Design review: a nanobody against a DUF3052 domain-containing protein from Actinomycetes

Target sequence: MADHESTIADTLGITEGAVVWIVGQTIEEETILDPLPEGATTLRDAEELEDGRSFDAVLIAIDDQREVAEVLDEVLPQIGSVPTAWIFLPVARPVEVVPQDVSAAVEQYGWVLGSPVRLDDTWQAYRLSQP

Starting nanobody: QVQLVESGGGLVQAGGSLRLSCAASGRSFGLYHRGWFRQAPGKERDIVAAINLLVGKRYYADSVKGRFTISRDNAKNTVYLQMNSLKPEDTAVYYCNAWRLRDDDPNNADSWGQGTQVTVSS

A model of the two together, with the target as the first chain:
Amino acid sequence: MADHESTIADTLGITEGAVVWIVGQTIEEETILDPLPEGATTLRDAEELEDGRSFDAVLIAIDDQREVAEVLDEVLPQIGSVPTAWIFLPVARPVEVVPQDVSAAVEQYGWVLGSPVRLDDTWQAYRLSQP
Amino acid sequence: QVQLVESGGGLVQAGGSLRLSCAASGRSFGLYHRGWFRQAPGKERDIVAAINLLVGKRYYADSVKGRFTISRDNAKNTVYLQMNSLKPEDTAVYYCNAWRLRDDDPNNADSWGQGTQVTVSS
């Protein structure tokens, strides 16, 4: 069968040549986004970004309810200019992270959490935007 | 329970370089800092460098800025300390540790390594 389904990268709006910031310990960066568009790259350390370059996307994984506030405090102040942002939450039973709590938390920073998009058996993604 | 193991210490001439490794076993990196500390005989253990494993922000003691670089390899659960332009005063036992992002005291770590000796001869 031909590969007619969108890749995870396509679903997240990651385009050719994009520089993608990946935050979170549990994202296996090499596999979840495969295949990346031509020339697209990922990195975990924001300080490794080339001078004069900006991130095109940021992907933030949170897999522990206790970490929500700390992750958001660390990351949200840095991404106001990033055009594409997503939070990945586990698709788990019992629920490890309550999406409603994350939605409430991001609103305290002036962000809005969108509707979920199922990525695979492990993760669902929520678009993160500023009104 | 995280086990931390340092390696890469040794004897080197002043001006030389060494690369220390700190491998973690049994646990993934998380909402932790990883730090390098050193203790010379008769002195307190002092922080040398640290990295915030969530966002990769790095910190250095003034005495090592420009000479030492902390880095990480998430696939190997390992943090490195590249030490360049070494001086005799860098002679110490170097320890790595891991402490939580929310903890204000880097010495209040969940885990410490056993240490590796670095000796810089003139």
């Amino acid at each position: 069968m031909a590969d007619h389904e969108s890749t995870i990268a396509d679903t997240l709006g990651i385009t050719e040549g994009a520089v993608v910031w990946i935050v979170g310990q549990t994202i296996e960066e090499e596999t979840i986004l495969d295949p990346l568009p031509e020339g697209a790259t990922t990195l975990r350390d924001a300080e490794e970004l080339e001078d004069g370059r900006s991130f095109d996307a940021v992907l933030i994984a949170i897999d522990d309810q206790r970490e929500v506030a700390e992750v958001l405090d660390e990351v949200l102040p840095q991404i106001g200019s990033v055009p594409t942002a997503w939070i990945f939450l586990p698709v788990a039973r019992p629920v490890e992270v309550v999406p409603q709590d994350v939605s409430a938390a991001v609103e305290q920073y002036g962000w809005v959490l969108g509707s979920p998009v199922r990525l695979d058996d492990t993760w669902q993604a929520y678009r993160l935007s500023q009104p | 329970q995280v086990q931390l193991v340092e390696s890469g210490g040794g004897l080197v001439q002043a001006g030389g370089s060494l690369r220390l490794s700190c491998a973690a076993s049994g646990r993934s990196f998380g909402l932790y800092h990883r730090g390098w500390f050193r203790q010379a005989p008769g002195k307190e253990r002092d922080i040398v460098a640290a990295i915030n494993l969530l966002v990769g922000k790095r910190y250095y003691a003034d005495s090592v800025k420009g000479r030492f670089t902390i880095s990480r390899d998430n696939a190997k659960n390992t943090v490195y300390l590249q030490m360049n332009s070494l001086k005799p005063e860098d002679t110490a036992v170097y320890y790595c540790n891991a402490w939580r992002l929310r903890d204000d005291d880097p010495n209040n770590a969940d885990s410490w390594g056993q240490g590796t000796q670095v000796t810089v001869s003139s």

The target site is largely acidic. Helices carry Glu47, Glu67, Glu70 and Glu74, loops supply Gln25, Arg44 and Asp45, and Trp21, Val23 and Val71 offer nonpolar surface. Initially the binder's Leu31 in CDR1 and Leu54 and Val55 in CDR2 cover these nonpolar residues, while Arg58 in CDR2 and Arg102 in CDR3 form salt bridges.

Every structure and effect described here is a prediction, and none rests on a binding measurement. Residues are numbered sequentially along each chain, without an antibody numbering scheme. Mutations are always in the binder, and each mutant is compared with its parent, the best design so far.

1. This mutant has leucine in place of Gly30, valine for Ile51, isoleucine for Val55 and proline for Gly56. The predicted effect is strongly negative. No reliable complex emerges, so the new contacts are unknown. In the parent, Val55 shares a backbone hydrogen bond with the target's Ala46, and a rigid proline next door might disturb it.

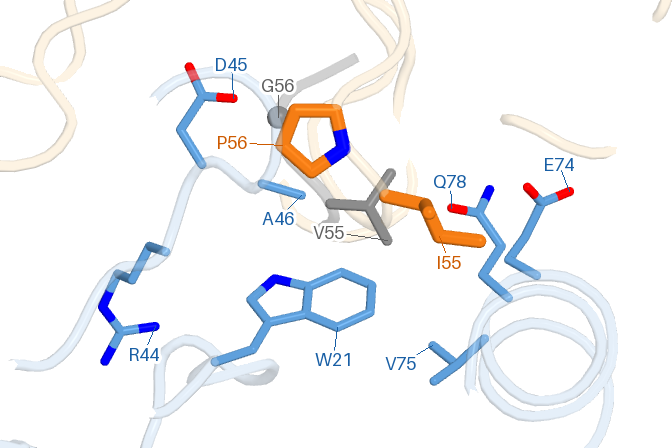
Isoleucine for Val55 and proline for Gly56 near Trp21, Asp45 and Ala46, with old side chains gray, new ones orange and target residues blue. Dashes in these pictures mark polar contacts in a single prediction; the description keeps to bonds found in a majority of the models.

2. Threonine in place of Ser28, serine for Phe29 and tyrosines for Asn52 and Gly56 are predicted to be tolerated, with no clear change. Tyr52 trades a hydrogen bond for packing against the target's Glu70 and Glu74, and Tyr56 lies against its Arg44 and Asp45. However, positions 28 and 29 leave the target's Gln25, and Leu31 loses contacts as the binder moves. Gains and losses may cancel, and the parent stays.

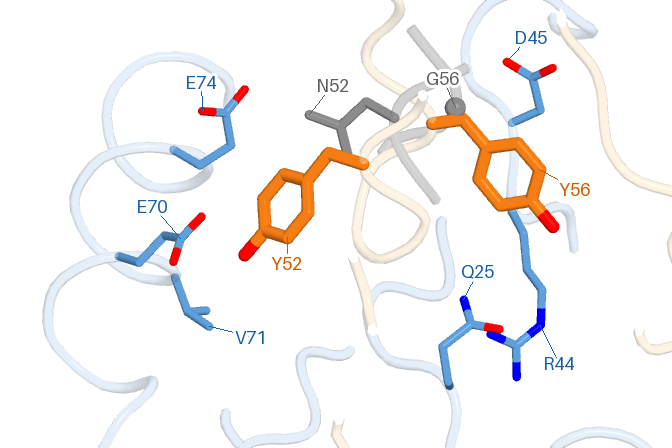
Tyrosines for Asn52 and Gly56, with the target's Arg44, Asp45, Glu70 and Glu74.

3. With serine in place of Asn52, lysine for Arg58, proline for Asn108 and tyrosine for Ala109, the predicted effect is negative. Ser52 keeps the hydrogen bond to the target's Glu74, and both CDR3 positions remain outside the interface. Arg58 paired with the target's Asp45, Glu47 and Glu48, whereas Lys58 only grazes Glu47. The binder repositions and Arg102 loses its salt bridge too, so weaker charge pairing is a plausible cause.

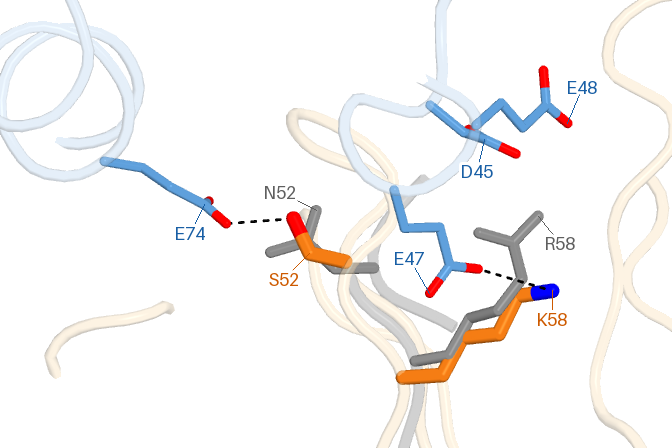
Lysine for Arg58 and serine for Asn52, with the target's Asp45, Glu47, Glu48 and Glu74.

4. Histidine in place of Phe29, glutamate for Val55, arginine for Lys57 and lysine for Arg102 are together predicted to be damaging. His29 hydrogen-bonds to the target's Asp64, Arg57 pairs with its Glu74, and the salt bridge from position 102 moves from its Glu70 to Asp73. Glu55, though, brings negative charge close to that same Glu74. This repulsion and lost Leu31 contacts may outweigh the additions.

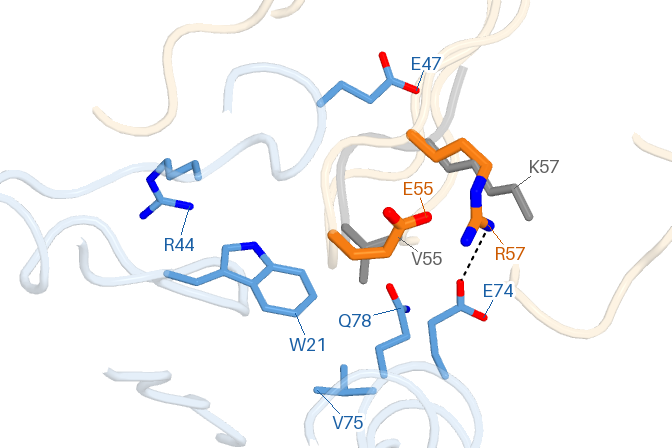
Glutamate for Val55 and arginine for Lys57, with the target's Trp21 and Glu74.

5. Here tyrosine stands in place of Gly30, asparagines replace Gly56 and Lys57, and aspartate replaces Arg58. The combination is predicted to be highly damaging, and it yields no trustworthy binding arrangement. CDR2 loses two positive charges and gains a negative one where it faced the target's Asp45, Glu47 and Glu48, which makes repulsion a likely contributor.

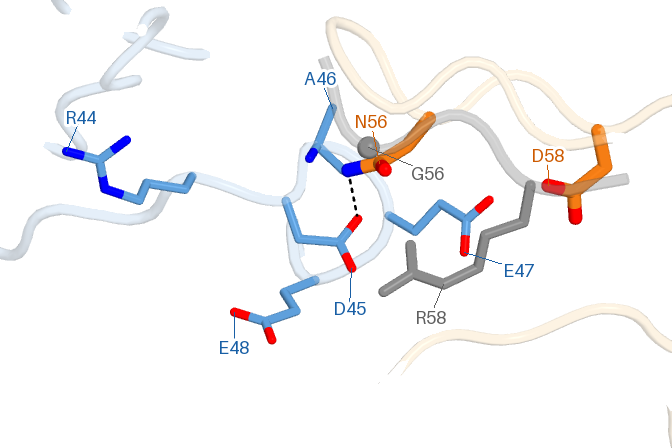
Aspartate for Arg58 and asparagine for Gly56, with the target's Asp45, Glu47 and Glu48.

6. Asparagine in place of Arg34, tyrosine for Gly56 and lysine for Arg58 are predicted to be advantageous, and this mutant becomes the parent. Position 34 has no lasting contact either way. Tyr56 lays its ring against the target's Arg44 and Asp45, which glycine could hardly reach. In the adjusted pose, Lys58 pairs with the target's Asp45 and Glu47, although Leu31 loses contacts. Tyr56 and Lys58 each appeared earlier without a gain, so their value seems to depend on context.

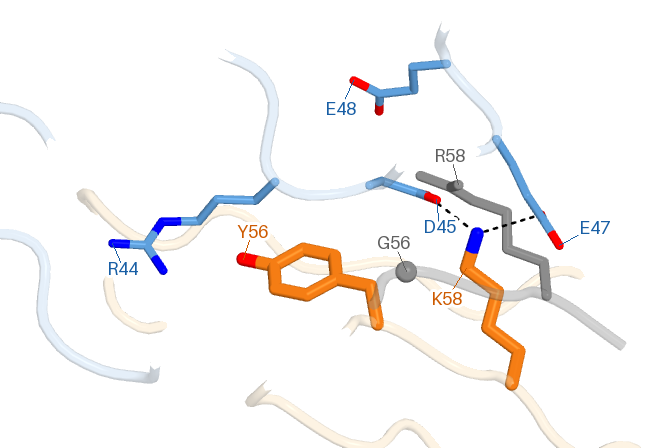
Lysine for Arg58 and tyrosine for Gly56, with the target's Arg44, Asp45 and Glu47.

7. For asparagine in place of Gly30 and arginine for His33, the predicted effect is positive, and both are carried forward. Asn30 gives CDR1 a hydrogen bond to the backbone of the target's Gln25, where glycine had no stable contact. Arg33 gives up the histidine's bond to the target's Glu70, but the binder resettles and Leu31 again meets the target's Glu67 and Glu70. Better seating of CDR1 could explain the gain.

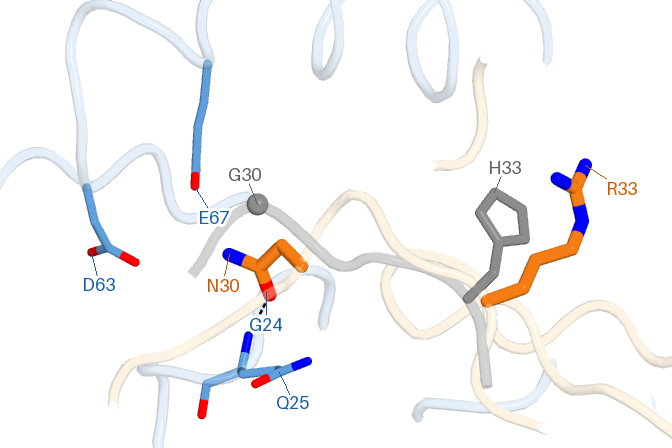
Asparagine for Gly30 and arginine for His33, with the old binder laid onto the new pose near the target's Gln25 and Glu67.

8. Histidine in place of Asn30, lysine for Asn52 and glutamate for Tyr56 have a strongly negative predicted effect. No dependable complex is found. The mutations replace the residues that hydrogen-bonded to the target's Gln25 and Glu74, and put an acid where tyrosine met its Asp45. Any of these could be responsible.

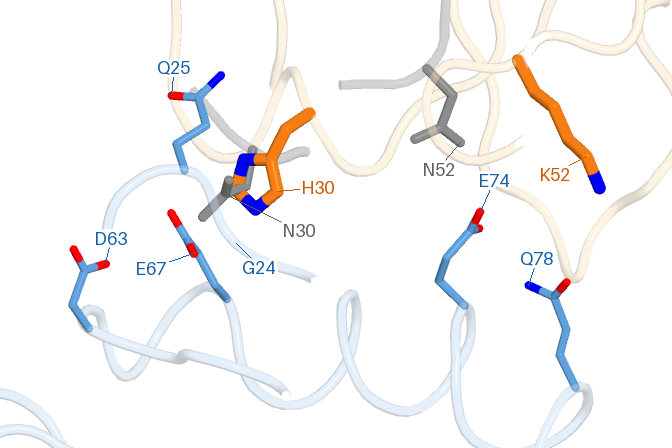
Histidine for Asn30 and lysine for Asn52, with the target's Gln25 and Glu74.

9. This mutant restores glycine in place of Asn30 and Tyr56, and arginine in place of Lys58. It is predicted to be very damaging. Arg58 pairs with the target's Asp45 and Glu48, but the glycines only brush the surface, and Leu54 leaves the target's Val75. Since Arg33 and Asn34 remain, the parent's advantage appears to need at least one of the three reverted residues.

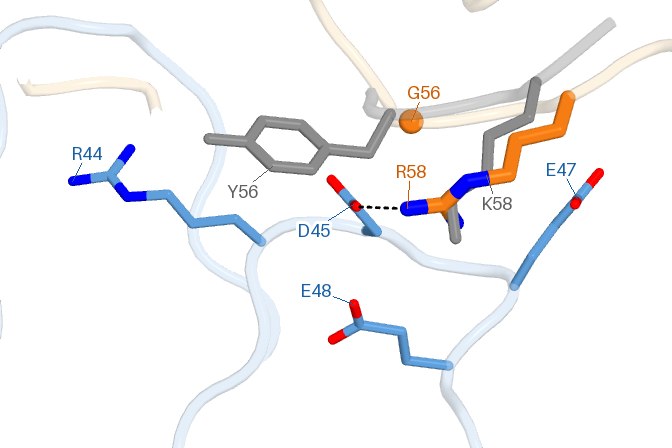
Arginine for Lys58 and glycine for Tyr56, with the target's Arg44, Asp45, Glu47 and Glu48.

10. With isoleucine in place of Leu54 and arginine for Lys57, the predicted effect is negative. Leucine reaches the target's Val23, Val71 and Val75, while isoleucine, which branches nearer the backbone, keeps only Val71 of these and meets Glu70. Asn30 also loses its backbone partner. Arg57 again pairs with the target's Glu74, but this apparently cannot offset the poorer fit.

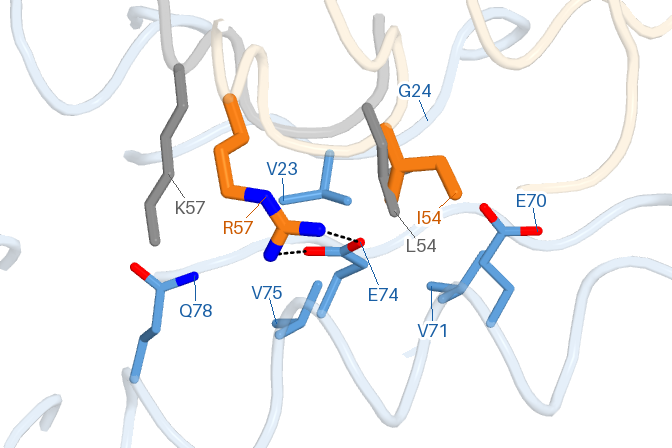
Isoleucine for Leu54 and arginine for Lys57, with the target's Val23, Val71, Glu74 and Val75.

11. Isoleucine in place of Leu31 and alanine for Tyr56 are predicted to be severely damaging. Leucine rested against the target's Glu67, Glu70 and Val71, but isoleucine finds no consistent partner. Ala56 still touches the target's Asp45 but misses Arg44, and Lys58 loses its bridge to the target's Glu47. Both positions lose packing, so their shares cannot be separated.

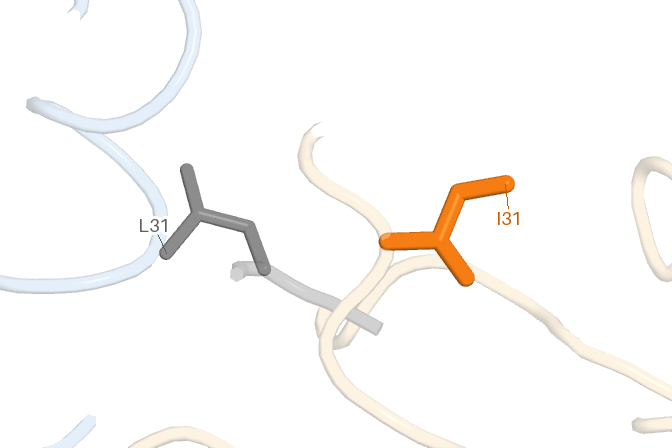
Isoleucine for Leu31, with the old binder laid onto the new pose and no target residue near enough to draw.

12. The mutations are histidine in place of Ser28, threonine for Val55 and histidine for Tyr56, and their predicted effect is strongly negative. His28 exchanges a hydrogen bond to the target's Gln25 for contact with Thr26. Thr55 keeps the target's Trp21 but leaves Glu74, while His56 retains the tyrosine's partners. Leu54 and Lys58 also lose contacts. A more polar CDR2 may fit less well, though these modest changes hardly explain so large a drop.

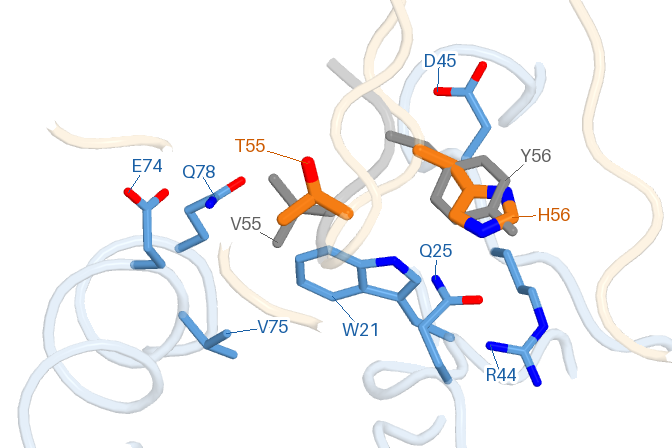
Threonine for Val55 and histidine for Tyr56, with the target's Trp21, Arg44, Asp45 and Glu74.

13. Glycine in place of Phe29, aspartate for Asn52 and threonines for Lys57 and Asp104 are predicted to be advantageous, making this the new parent. Phenylalanine only skimmed the target's Gln25, whereas Gly29 hydrogen-bonds to it through the backbone. Arg27 also reaches that glutamine, and Asn30 engages the target's Glu67. Asp52 loses the bond to the target's Glu74, and neither threonine makes a lasting contact. Glycine's small size and flexibility may let CDR1 settle closer.

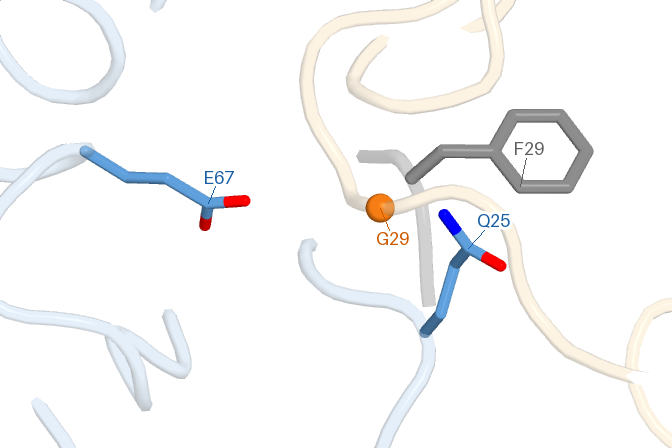
Glycine for Phe29, with the target's Gln25 and Glu67.

14. Returning phenylalanine in place of Gly29 and lysine in place of Thr57 is predicted to be highly damaging. The backbone bond from position 29 to the target's Gln25 disappears, as does the one from Asn30 to its Glu67. Lys57 only grazes the target's Glu74, and Asp52 now sits close to that like charge. Gly29, Thr57 or both therefore seem necessary, with the contacts pointing more to the glycine.

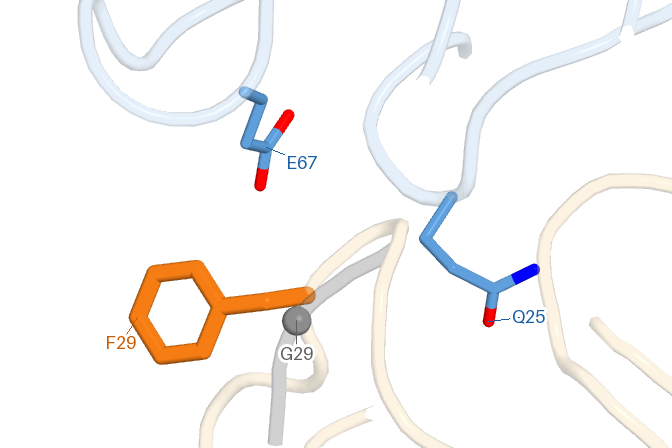
Phenylalanine for Gly29, with the target's Gln25 and Glu67.

15. With arginine in place of Asn30, isoleucine for Leu31 and asparagine for Arg102, the predicted effect is strongly negative. Arg30 pairs with the target's Asp63 and Glu67 but gives up the asparagine's hydrogen bonds. Ile31 trades the leucine's packing for a backbone bond to the target's Gln25, and Asn102 forfeits the salt bridges to its Glu70 and Asp73. The binder moves, and the new charge pairs apparently cannot make up for these losses.

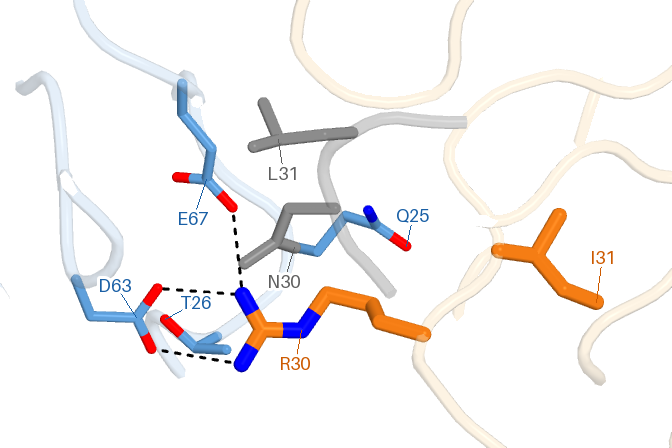
Arginine for Asn30 and isoleucine for Leu31, with the old binder laid onto the new pose near the target's Gln25, Asp63 and Glu67.

Mutant 13 is the best design overall. It combines the mutations of mutants 6, 7 and 13, has a confidently modelled interface and is predicted to be far better than the start.

Final nanobody: QVQLVESGGGLVQAGGSLRLSCAASGRSGNLYRNGWFRQAPGKERDIVAAIDLLVYTKYYADSVKGRFTISRDNAKNTVYLQMNSLKPEDTAVYYCNAWRLRDTDPNNADSWGQGTQVTVSS

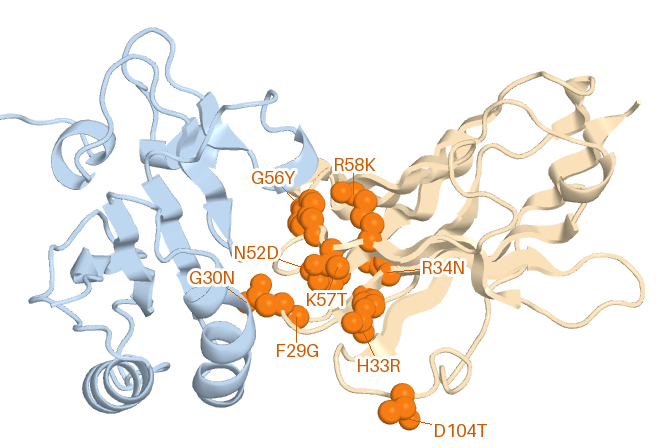
The final complex, with the target pale blue, the binder pale orange and side chains that differ from the start as orange spheres.

The predictions favor a close-fitting CDR1, with glycine at 29 and asparagine at 30 hydrogen-bonding around the target's Gln25 and Glu67. They favor leucines at 31 and 54 and valine at 55 over the target's Val23, Val71, Val75 and Trp21, and tyrosine at 56 against its Arg44 and Asp45. Positive side chains suit the acidic edges, with Lys58 facing the target's Asp45 and Glu47, and Arg100 and Arg102 facing its Glu70.

Because the mutations came in groups, the warnings are also inferences. The predictions argue against isoleucine at 31 or 54, a very small residue at 56, and acids at 55, 56 or 58, although aspartate is accommodated at 52. New salt bridges, such as those from arginine at 30 or 57, do not appear worth any loss of packing or backbone hydrogen bonds.